# Residue swaps in a nanobody against a PEP-CTERM protein

The target is a bacterial PEP-CTERM sorting domain-containing protein.

Target sequence: MNIKTLSMTIAAGSLLATGAMADYTGMSYDATNNGDGTWTARIFANFSAASDELDAVYGDASNLLSISSTGGFYQNAFGGNTSAAINPALYVAFPSLVLDSWVTIGLEDQVGNNMLNIGIDWTAFEGGGDIATDNGTWFATPDDAQVLAGADMRVMIGQFTMFGLDSHVSGLINLQGKAGNFETFQVTGVAFDYALPAPGALALLGLAGVASRRRRK

Starting nanobody, numbered sequentially along the chain: QVQLVESGGGLVQAGGSLRLSCAASGNISSINIVGWYRQTPGSQRELVATIFRKNGNYAGNTNYVDSVKGRFTISGDNAKNTVYLQMSSLKPEDTAVYYCNLHERSDGGIMKDEYWGQGTQVTVSS

The two are predicted to dock like this:
Amino acid sequence: MNIKTLSMTIAAGSLLATGAMADYTGMSYDATNNGDGTWTARIFANFSAASDELDAVYGDASNLLSISSTGGFYQNAFGGNTSAAINPALYVAFPSLVLDSWVTIGLEDQVGNNMLNIGIDWTAFEGGGDIATDNGTWFATPDDAQVLAGADMRVMIGQFTMFGLDSHVSGLINLQGKAGNFETFQVTGVAFDYALPAPGALALLGLAGVASRRRRK
Amino acid sequence: QVQLVESGGGLVQAGGSLRLSCAASGNISSINIVGWYRQTPGSQRELVATIFRKNGNYAGNTNYVDSVKGRFTISGDNAKNTVYLQMSSLKPEDTAVYYCNLHERSDGGIMKDEYWGQGTQVTVSS
């Protein structure tokens, strides 16, 4: 089926623990150029079945968590640090709220959103800086509808809007959920480094071998 | 280890009320989530309601599935390590085995051990 709007999902290389369950299949993102010098990434954990769950994103002393951007993160005055703080009734009065940066388990606003967080110092992130913790988590209850991979076989972990179209969003995160026969899994040391794709990136990917042979610059 | 014992089930007429209790014993983390689930034969367990406990106290963070909102209330008694499900305006479709679940969390919120009770039958006659 043909789609006029090109949203590129690019699976960057990820480091997977050797004990990772087969049902978790890696990270991905959706990118949007906002037309104002910013861009937005929605970042997802991917799964092989609709019944798979992502319950938590965490950091501990052995497995740190960090999410950062070379351009910094947009923070809206009416938003918050998690999707549970986003009131969609405010979008009409404050359209820029749709671009707020926040973390989540599956949902994009407060409607039906039962996620919680513990142990994260949000101060830097509230100022547009990094998320970092060595003893903190955002999570939802196992078997809540919001933790399920669903028809898209993925669970969103956050929306991040960055300043500068050449900026990156990078992370080192750890995942906990249920996959395959509803057994609990953990995957640690998951890394990503995402950029806004250049216009026509699909065409450029098809030509990459030819263009790379032409010359150094 | 944590043990969970449910009680308070039984047979009740439609429109009636029951209060389920989930008594927890053993070394219980100060941070945990207690959930009530229900299951009918041939179906997967369905989450019904949850309550969050932080620093040894049941917080006001409660959640319900849509089908029970306004009819069921989850609450906790810190001194007794007991969580209650007050069920009102019961309907025949609420008939199920009700299970208590406890997810322990570390002080950083990371899920540790999960515990289940044995279940208590609720039967709502028409």

All structures here are computer models, and all binding outcomes are predicted from them rather than measured.

## Round 1: Ile33Ser, Lys54Asp and His103Gln

The variant with Ile33Ser in CDR1, Lys54Asp in CDR2 and His103Gln in CDR3 looks, by prediction, like a better binder than the starting design. Ile33 rests against the target's Phe139, a contact the small, polar serine gives up. Position 54 makes no lasting contact with either charge, and Gln103 lies against the target's Pro142 just as histidine does. The binder's Met111 loses its own contact with that proline.

These contacts do not explain the gain, and no single swap can be credited. All three carry forward into the baseline, the best design so far.

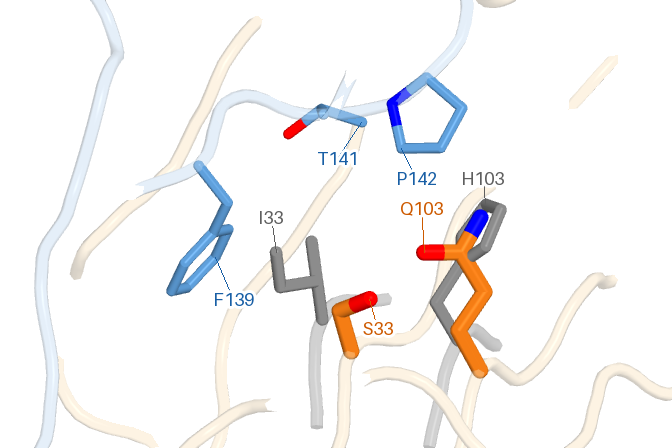
His103Gln and Ile33Ser near the target's Phe139, Thr141 and Pro142, with old side chains in gray, new ones in orange and target residues in blue. Dashes in these pictures mark polar contacts in a single prediction; the text goes by what most predictions agree on, which may be fewer bonds.

## Round 2: Phe52Trp

Once Phe52Trp is made in CDR2, the binder is expected to grip the target more loosely than the baseline does. Phe52 sits on a hydrophobic patch formed by the target's Leu116, Ile118 and Phe139. Tryptophan keeps Leu116 and Phe139 but loses Ile118, suggesting that its larger ring system fits less neatly. Phe52 stays.

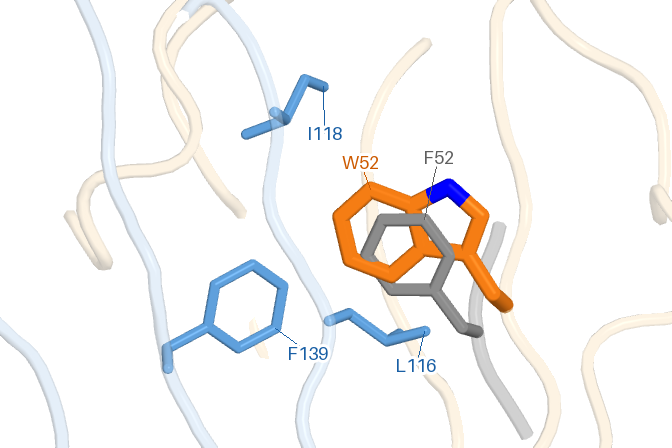
Phe52Trp beside the target's Leu116, Ile118 and Phe139.

## Round 3: Phe52Ser, Ser106Lys and Ile110Leu

If Phe52Ser is made together with the CDR3 swaps Ser106Lys and Ile110Leu, predicted binding is much poorer. Ser52 only grazes the target's Leu116, and Lys106 loses serine's faint contact with the target's Asn135. Leu110 stays on the target's Tyr58, trades Asp60 for Gln176 and adds a backbone hydrogen bond to Thr137. Elsewhere, the binder's Ile31 leaves the target's Ile118.

Removing an aromatic ring from a hydrophobic patch is a plausible cause, though the swaps are not tested separately. None is kept.

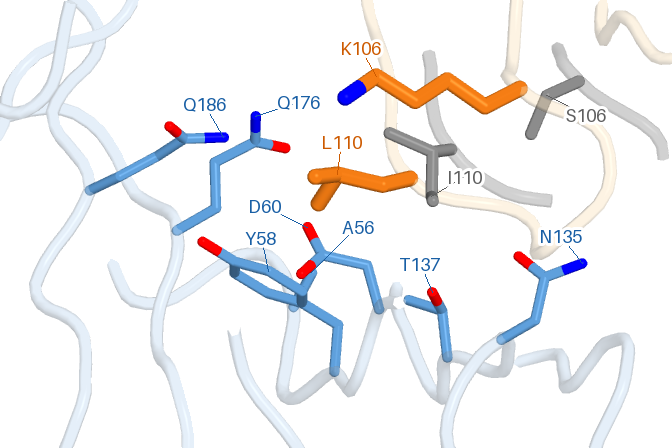
Ile110Leu and Ser106Lys, with target residues including Tyr58, Asp60, Asn135, Thr137 and Gln176.

## Round 4: Met111Pro

The Met111Pro variant looks like a far worse binder than the baseline in the prediction, which yields no reliable bound arrangement. In the baseline, this CDR3 residue hydrogen-bonds through its backbone to the target's Gln176. Proline has no amide hydrogen to donate and restricts the backbone, so it may be incompatible with the loop as it sits here. Met111 stays.

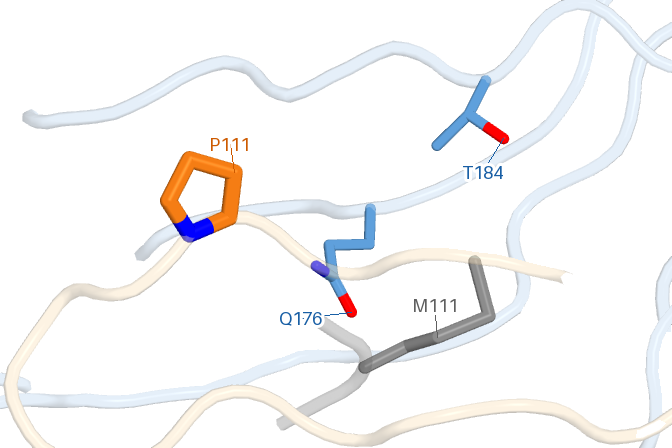
Met111Pro overlaid on the baseline pose, near the target's Gln176 and Thr184.

## Round 5: Gly109Met

Once Gly109Met is made in CDR3, the expected grip is far looser than the baseline's, and the model cannot place the binder with confidence. Gly109 lightly brushes the target's Ile118, Thr137 and Phe139. Such sparse contact need not mean spare room: glycine may be what lets the backbone approach so closely. The swap is dropped.

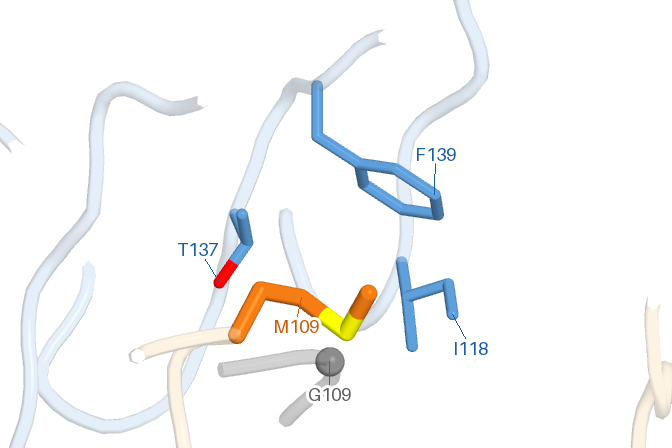
Gly109Met superimposed on the baseline pose, beside the target's Ile118, Thr137 and Phe139.

## Round 6: Arg105Ile

If Arg105Ile is made in CDR3, computed binding is likely to be comparable to the baseline's. Arg105 lies against the target's Phe139, whereas the shorter isoleucine only skims it and Ile118. The binder's Gly109 gains a backbone hydrogen bond to the target's Thr137, and Met111 gains contact with the target's Asp55 and Phe139. Meanwhile, the binder's Gln103 leaves Pro142 and Gly108 loses its bond to Asn135.

Gains and losses may cancel, and the positive charge seems dispensable in this setting. With no clear advantage to the swap, Arg105 stays.

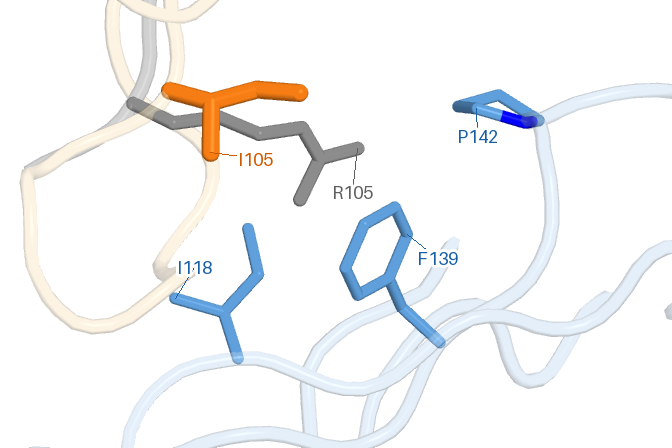
Arg105Ile near the target's Ile118, Phe139 and Pro142.

## Round 7: Arg105Lys, Ser106Gly and Ile110Met

The variant with Arg105Lys, Ser106Gly and Ile110Met is modelled as a much worse binder than the baseline, with no dependable pose. The original residues lie on the target's Phe139, near Asn135, and against Tyr58 and Asp60, respectively. Adding glycine and replacing a β-branched isoleucine with flexible methionine could loosen CDR3, but the cause cannot be isolated. The baseline is unchanged.

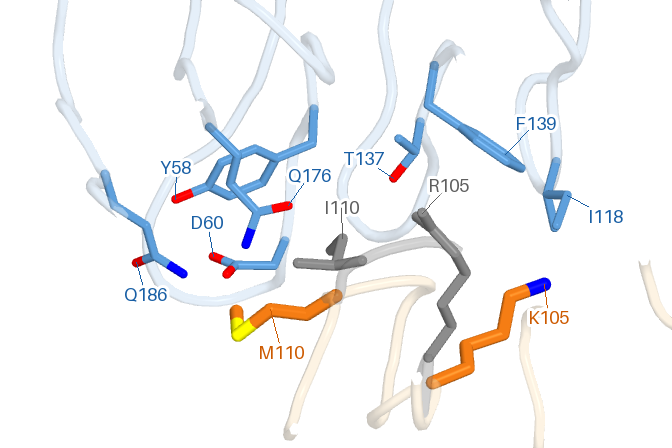
Ile110Met and Arg105Lys laid onto the baseline pose, with target residues including Tyr58, Asp60, Ile118 and Phe139.

## Round 8: Asp107Gln, Gly109Arg and Ile110Leu

Once Asp107Gln, Gly109Arg and Ile110Leu are made, the binder is predicted to hold the target far more loosely, and no convincing complex emerges. The swaps alter the residue that hydrogen-bonds to the target's Asn135, the glycine beside Thr137 and the side chain on Tyr58. Given round 5, a long side chain at 109 is a reasonable suspect, although the other swaps may contribute. All three are discarded.

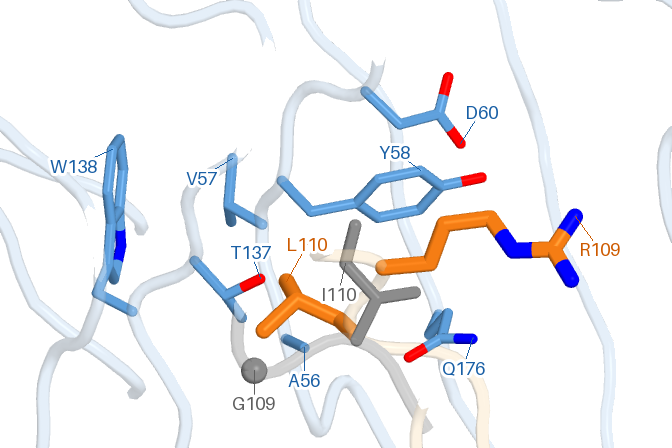
Ile110Leu and Gly109Arg overlaid on the baseline pose, with target residues including Tyr58, Asp60, Thr137 and Trp138.

## Round 9: Ile110Val

If Ile110Val is made, binding is predicted to be better. Ile110 contacts the target's Tyr58 and Asp60. Valine keeps Tyr58, releases Asp60 and gains a backbone hydrogen bond to Thr137. In the framework, the binder's Gln44 also reaches the target's Phe182.

Valine is one carbon smaller but still β-branched, a shape suited to an extended backbone. It may let CDR3 settle against the target strand carrying Thr137 while keeping a hydrophobic group away from a charged aspartate. Val110 joins the baseline.

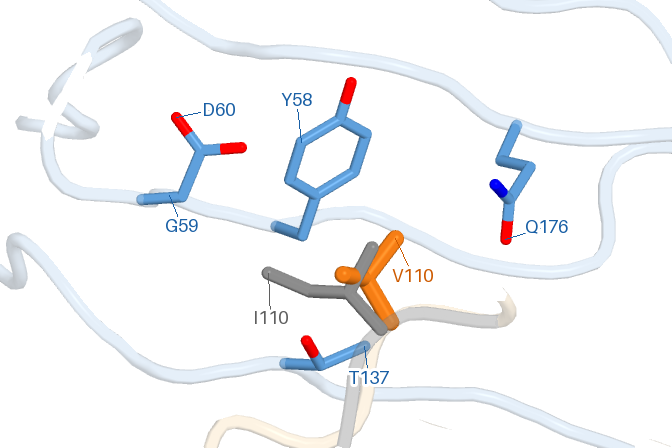
Ile110Val among the target's Tyr58, Gly59, Asp60, Thr137 and Gln176.

## Round 10: Gly108Thr

The Gly108Thr variant looks, in the model, like a far worse binder than the baseline. Gly108 uses its backbone to hydrogen-bond with the target's Asn135 and Thr137, including a direct pairing with the Thr137 backbone. Threonine retains a bond to Thr137 but loses that pairing, and merely rests against Asn135. The binder's Asp107 also loses its bond to Asn135, and framework residues Gln44 and Leu47 leave the target's Phe182 and Asp143.

With the rest of the loop unchanged, the added side chain seems to disturb a close backbone fit. Gly108 stays.

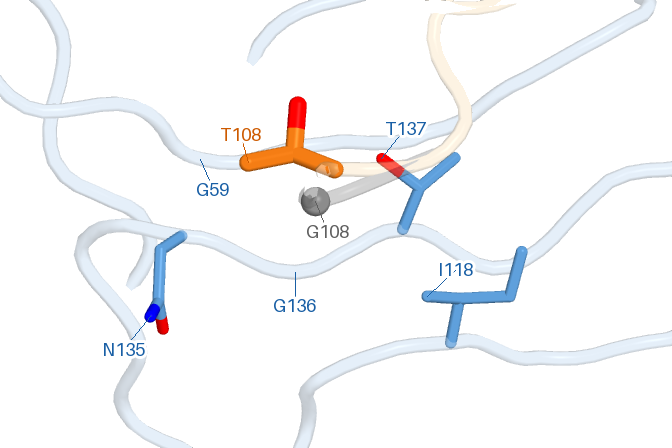
Gly108Thr with target residues including Ile118, Asn135, Gly136 and Thr137.

## Round 11: Ser30Asp, Gly108Thr and Met111Pro

Once Ser30Asp, Gly108Thr and Met111Pro are made, the computed grip is looser than the baseline's. Position 30, in CDR1, has no stable target contact before or after. The binder shifts its pose, and Thr108 now nestles against the target's Ile118, Gly119 and Asn135, hydrogen-bonding to Asn135 and, through its backbone, to Thr137. Pro111 gives up methionine's bond to the target's Gln176 and contact with Thr184, and lies against Tyr58, Gln176 and Gln186.

The binder's Tyr37 and Arg45 reach the target's Phe182 and Asn181, while Gln44, Thr50 and Phe52 leave Phe182, Thr141 and Ile118, respectively. The setback is smaller than with Thr108 or Pro111 alone, hinting that they accommodate each other. The variant is not kept.

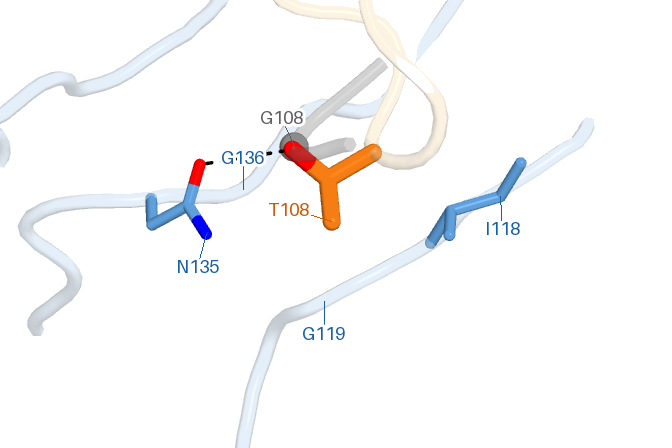
Gly108Thr beside the target's Ile118, Gly119, Asn135 and Gly136.

## Round 12: Ser106Ile, Asp107Arg and Val110His

If Ser106Ile, Asp107Arg and Val110His are made, binding is expected to be much poorer, and the model finds no trustworthy placement. Ser106 has no regular contact to lose, but Asp107 bonds to the target's Asn135, and Val110 engages Tyr58 and Thr137. Reversing the charge at 107 or putting a polar ring at 110 could each upset this fit. The baseline stands.

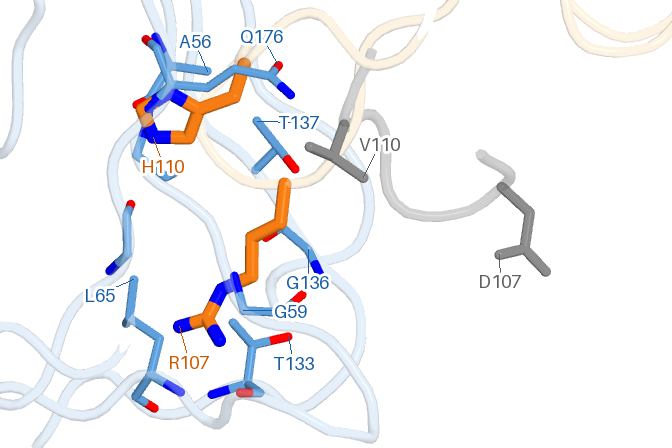
Asp107Arg and Val110His laid onto the baseline pose, with target residues including Val57, Gly59, Gly136 and Thr137.

## Round 13: Met111Pro

The Met111Pro variant, now built on the Val110 baseline, is predicted to be a far worse binder and again lacks a credible pose. Met111 here bonds through its backbone to the target's Gln176 and leans on Thr184. Valine next door is apparently not enough to accommodate proline, so Met111 remains.

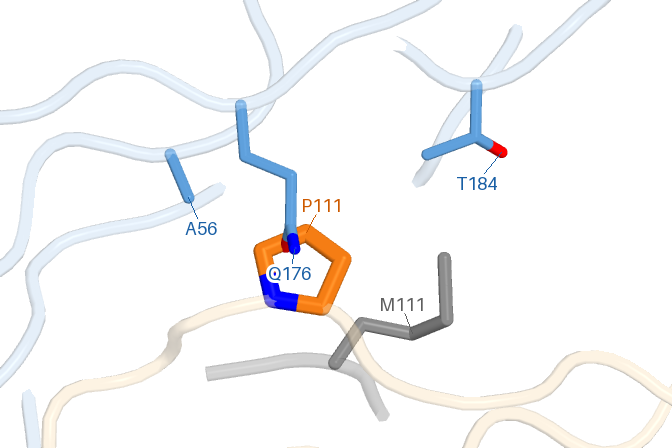
Met111Pro superimposed on the baseline pose, near the target's Ala56, Gln176 and Thr184.

## Round 14: Ser106Thr, Gly108Thr and Met111Pro

Once Ser106Thr, Gly108Thr and Met111Pro are made, the binder is predicted to grip the target more tightly than the baseline does. The pose shifts, and Thr108 and Pro111 make the same contacts as in round 11. Threonine's methyl group suits the target's Ile118 and its hydroxyl suits Asn135, while proline's ring can lie against Tyr58. The binder's Gln44, Thr50 and Phe52 lose the same contacts as before. In exchange, its Ser33 meets the target's Pro142, and its Tyr37 touches Phe182 and hydrogen-bonds to Lys178.

Two swaps that each hurt alone thus belong to an improved design, probably because together they support a different pose. Compared with round 11, this variant has Thr106 and retains Ser30. Neither steadily touches the target, so direct contacts do not reveal which difference matters. All three swaps carry forward.

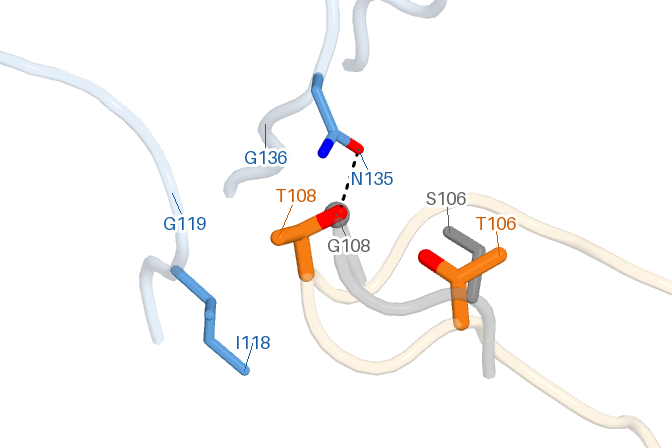
Gly108Thr and Ser106Thr near the target's Ile118, Gly119, Asn135 and Gly136.

## Round 15: Ile31Pro, Gly109Ser and Val110Pro

If Ile31Pro in CDR1 is combined with Gly109Ser and Val110Pro, modelled binding is far poorer, with no well-defined complex. Ile31 only brushes the target's Ile118, but Gly109 and Val110 both make backbone hydrogen bonds to Thr137. A side chain at 109 and a proline at 110 could disrupt those bonds, though the CDR1 proline may also matter. None is kept.

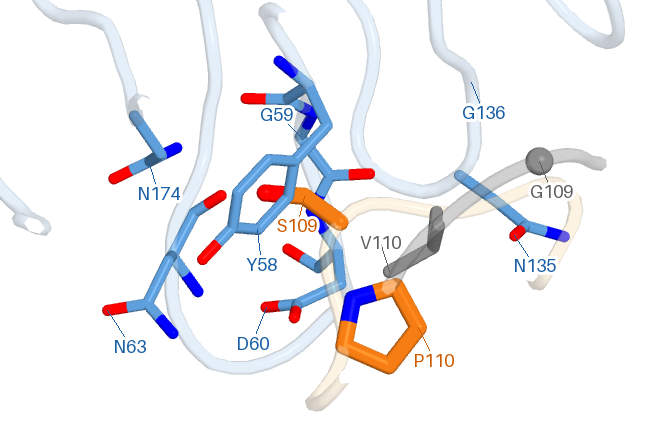
Val110Pro and Gly109Ser overlaid on the baseline pose, with target residues including Tyr58, Gly59, Asn135 and Gly136.

## The final design

The best design is the one from round 14, carrying Ile33Ser, Lys54Asp, His103Gln, Ser106Thr, Gly108Thr, Ile110Val and Met111Pro. It is predicted to bind far better than the starting nanobody, and its interface is modelled with confidence.

Final sequence: QVQLVESGGGLVQAGGSLRLSCAASGNISSINSVGWYRQTPGSQRELVATIFRDNGNYAGNTNYVDSVKGRFTISGDNAKNTVYLQMSSLKPEDTAVYYCNLQERTDTGVPKDEYWGQGTQVTVSS

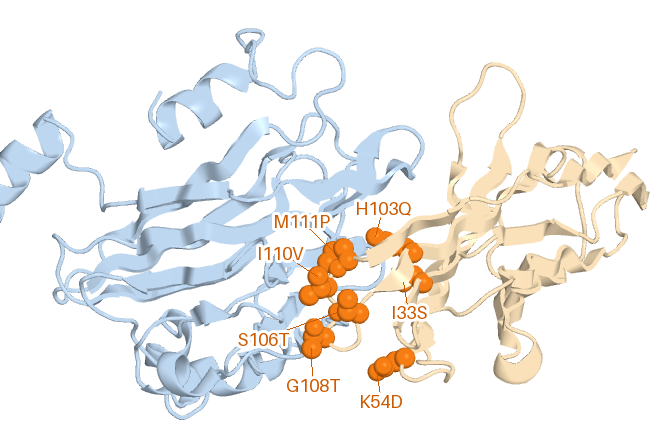
The whole final complex, with the target in pale blue, the binder in pale orange and side chains that differ from the start as orange spheres.

## What this target wants from a binder

The predictions favor a CDR3 that runs close to the target's Thr137, bonding to it through the backbone at binder positions 108 to 110. They favor glycine at 109 and a compact, β-branched valine at 110, against the target's Tyr58. Thr108 and Pro111 are favored only together, and only in the design that also has Thr106 and Ser30. In CDR2, phenylalanine at 52 is preferred over the target's Leu116 and Phe139. Position 105 appears more tolerant, accepting isoleucine in the earlier pose.

The framework also carries much of the final interface, although no round swaps its residues. The binder's Tyr37, Arg45, Leu47 and Trp116 offer aromatic and aliphatic surfaces to the target's Phe182. Polar groups on the binder's Tyr37 and Thr50 bond to the target's Asp143, and those on Asn61 and Glu114 bond to Thr141 and Thr184.

The predictions argue against tryptophan at 52, bulk at 109, and introducing Thr108 or Pro111 alone. Serine at 52, replacements for Asp107, and leucine, methionine, histidine or proline at 110 appear only in combinations with much poorer predicted binding, so they call for caution even though their individual effects are unknown.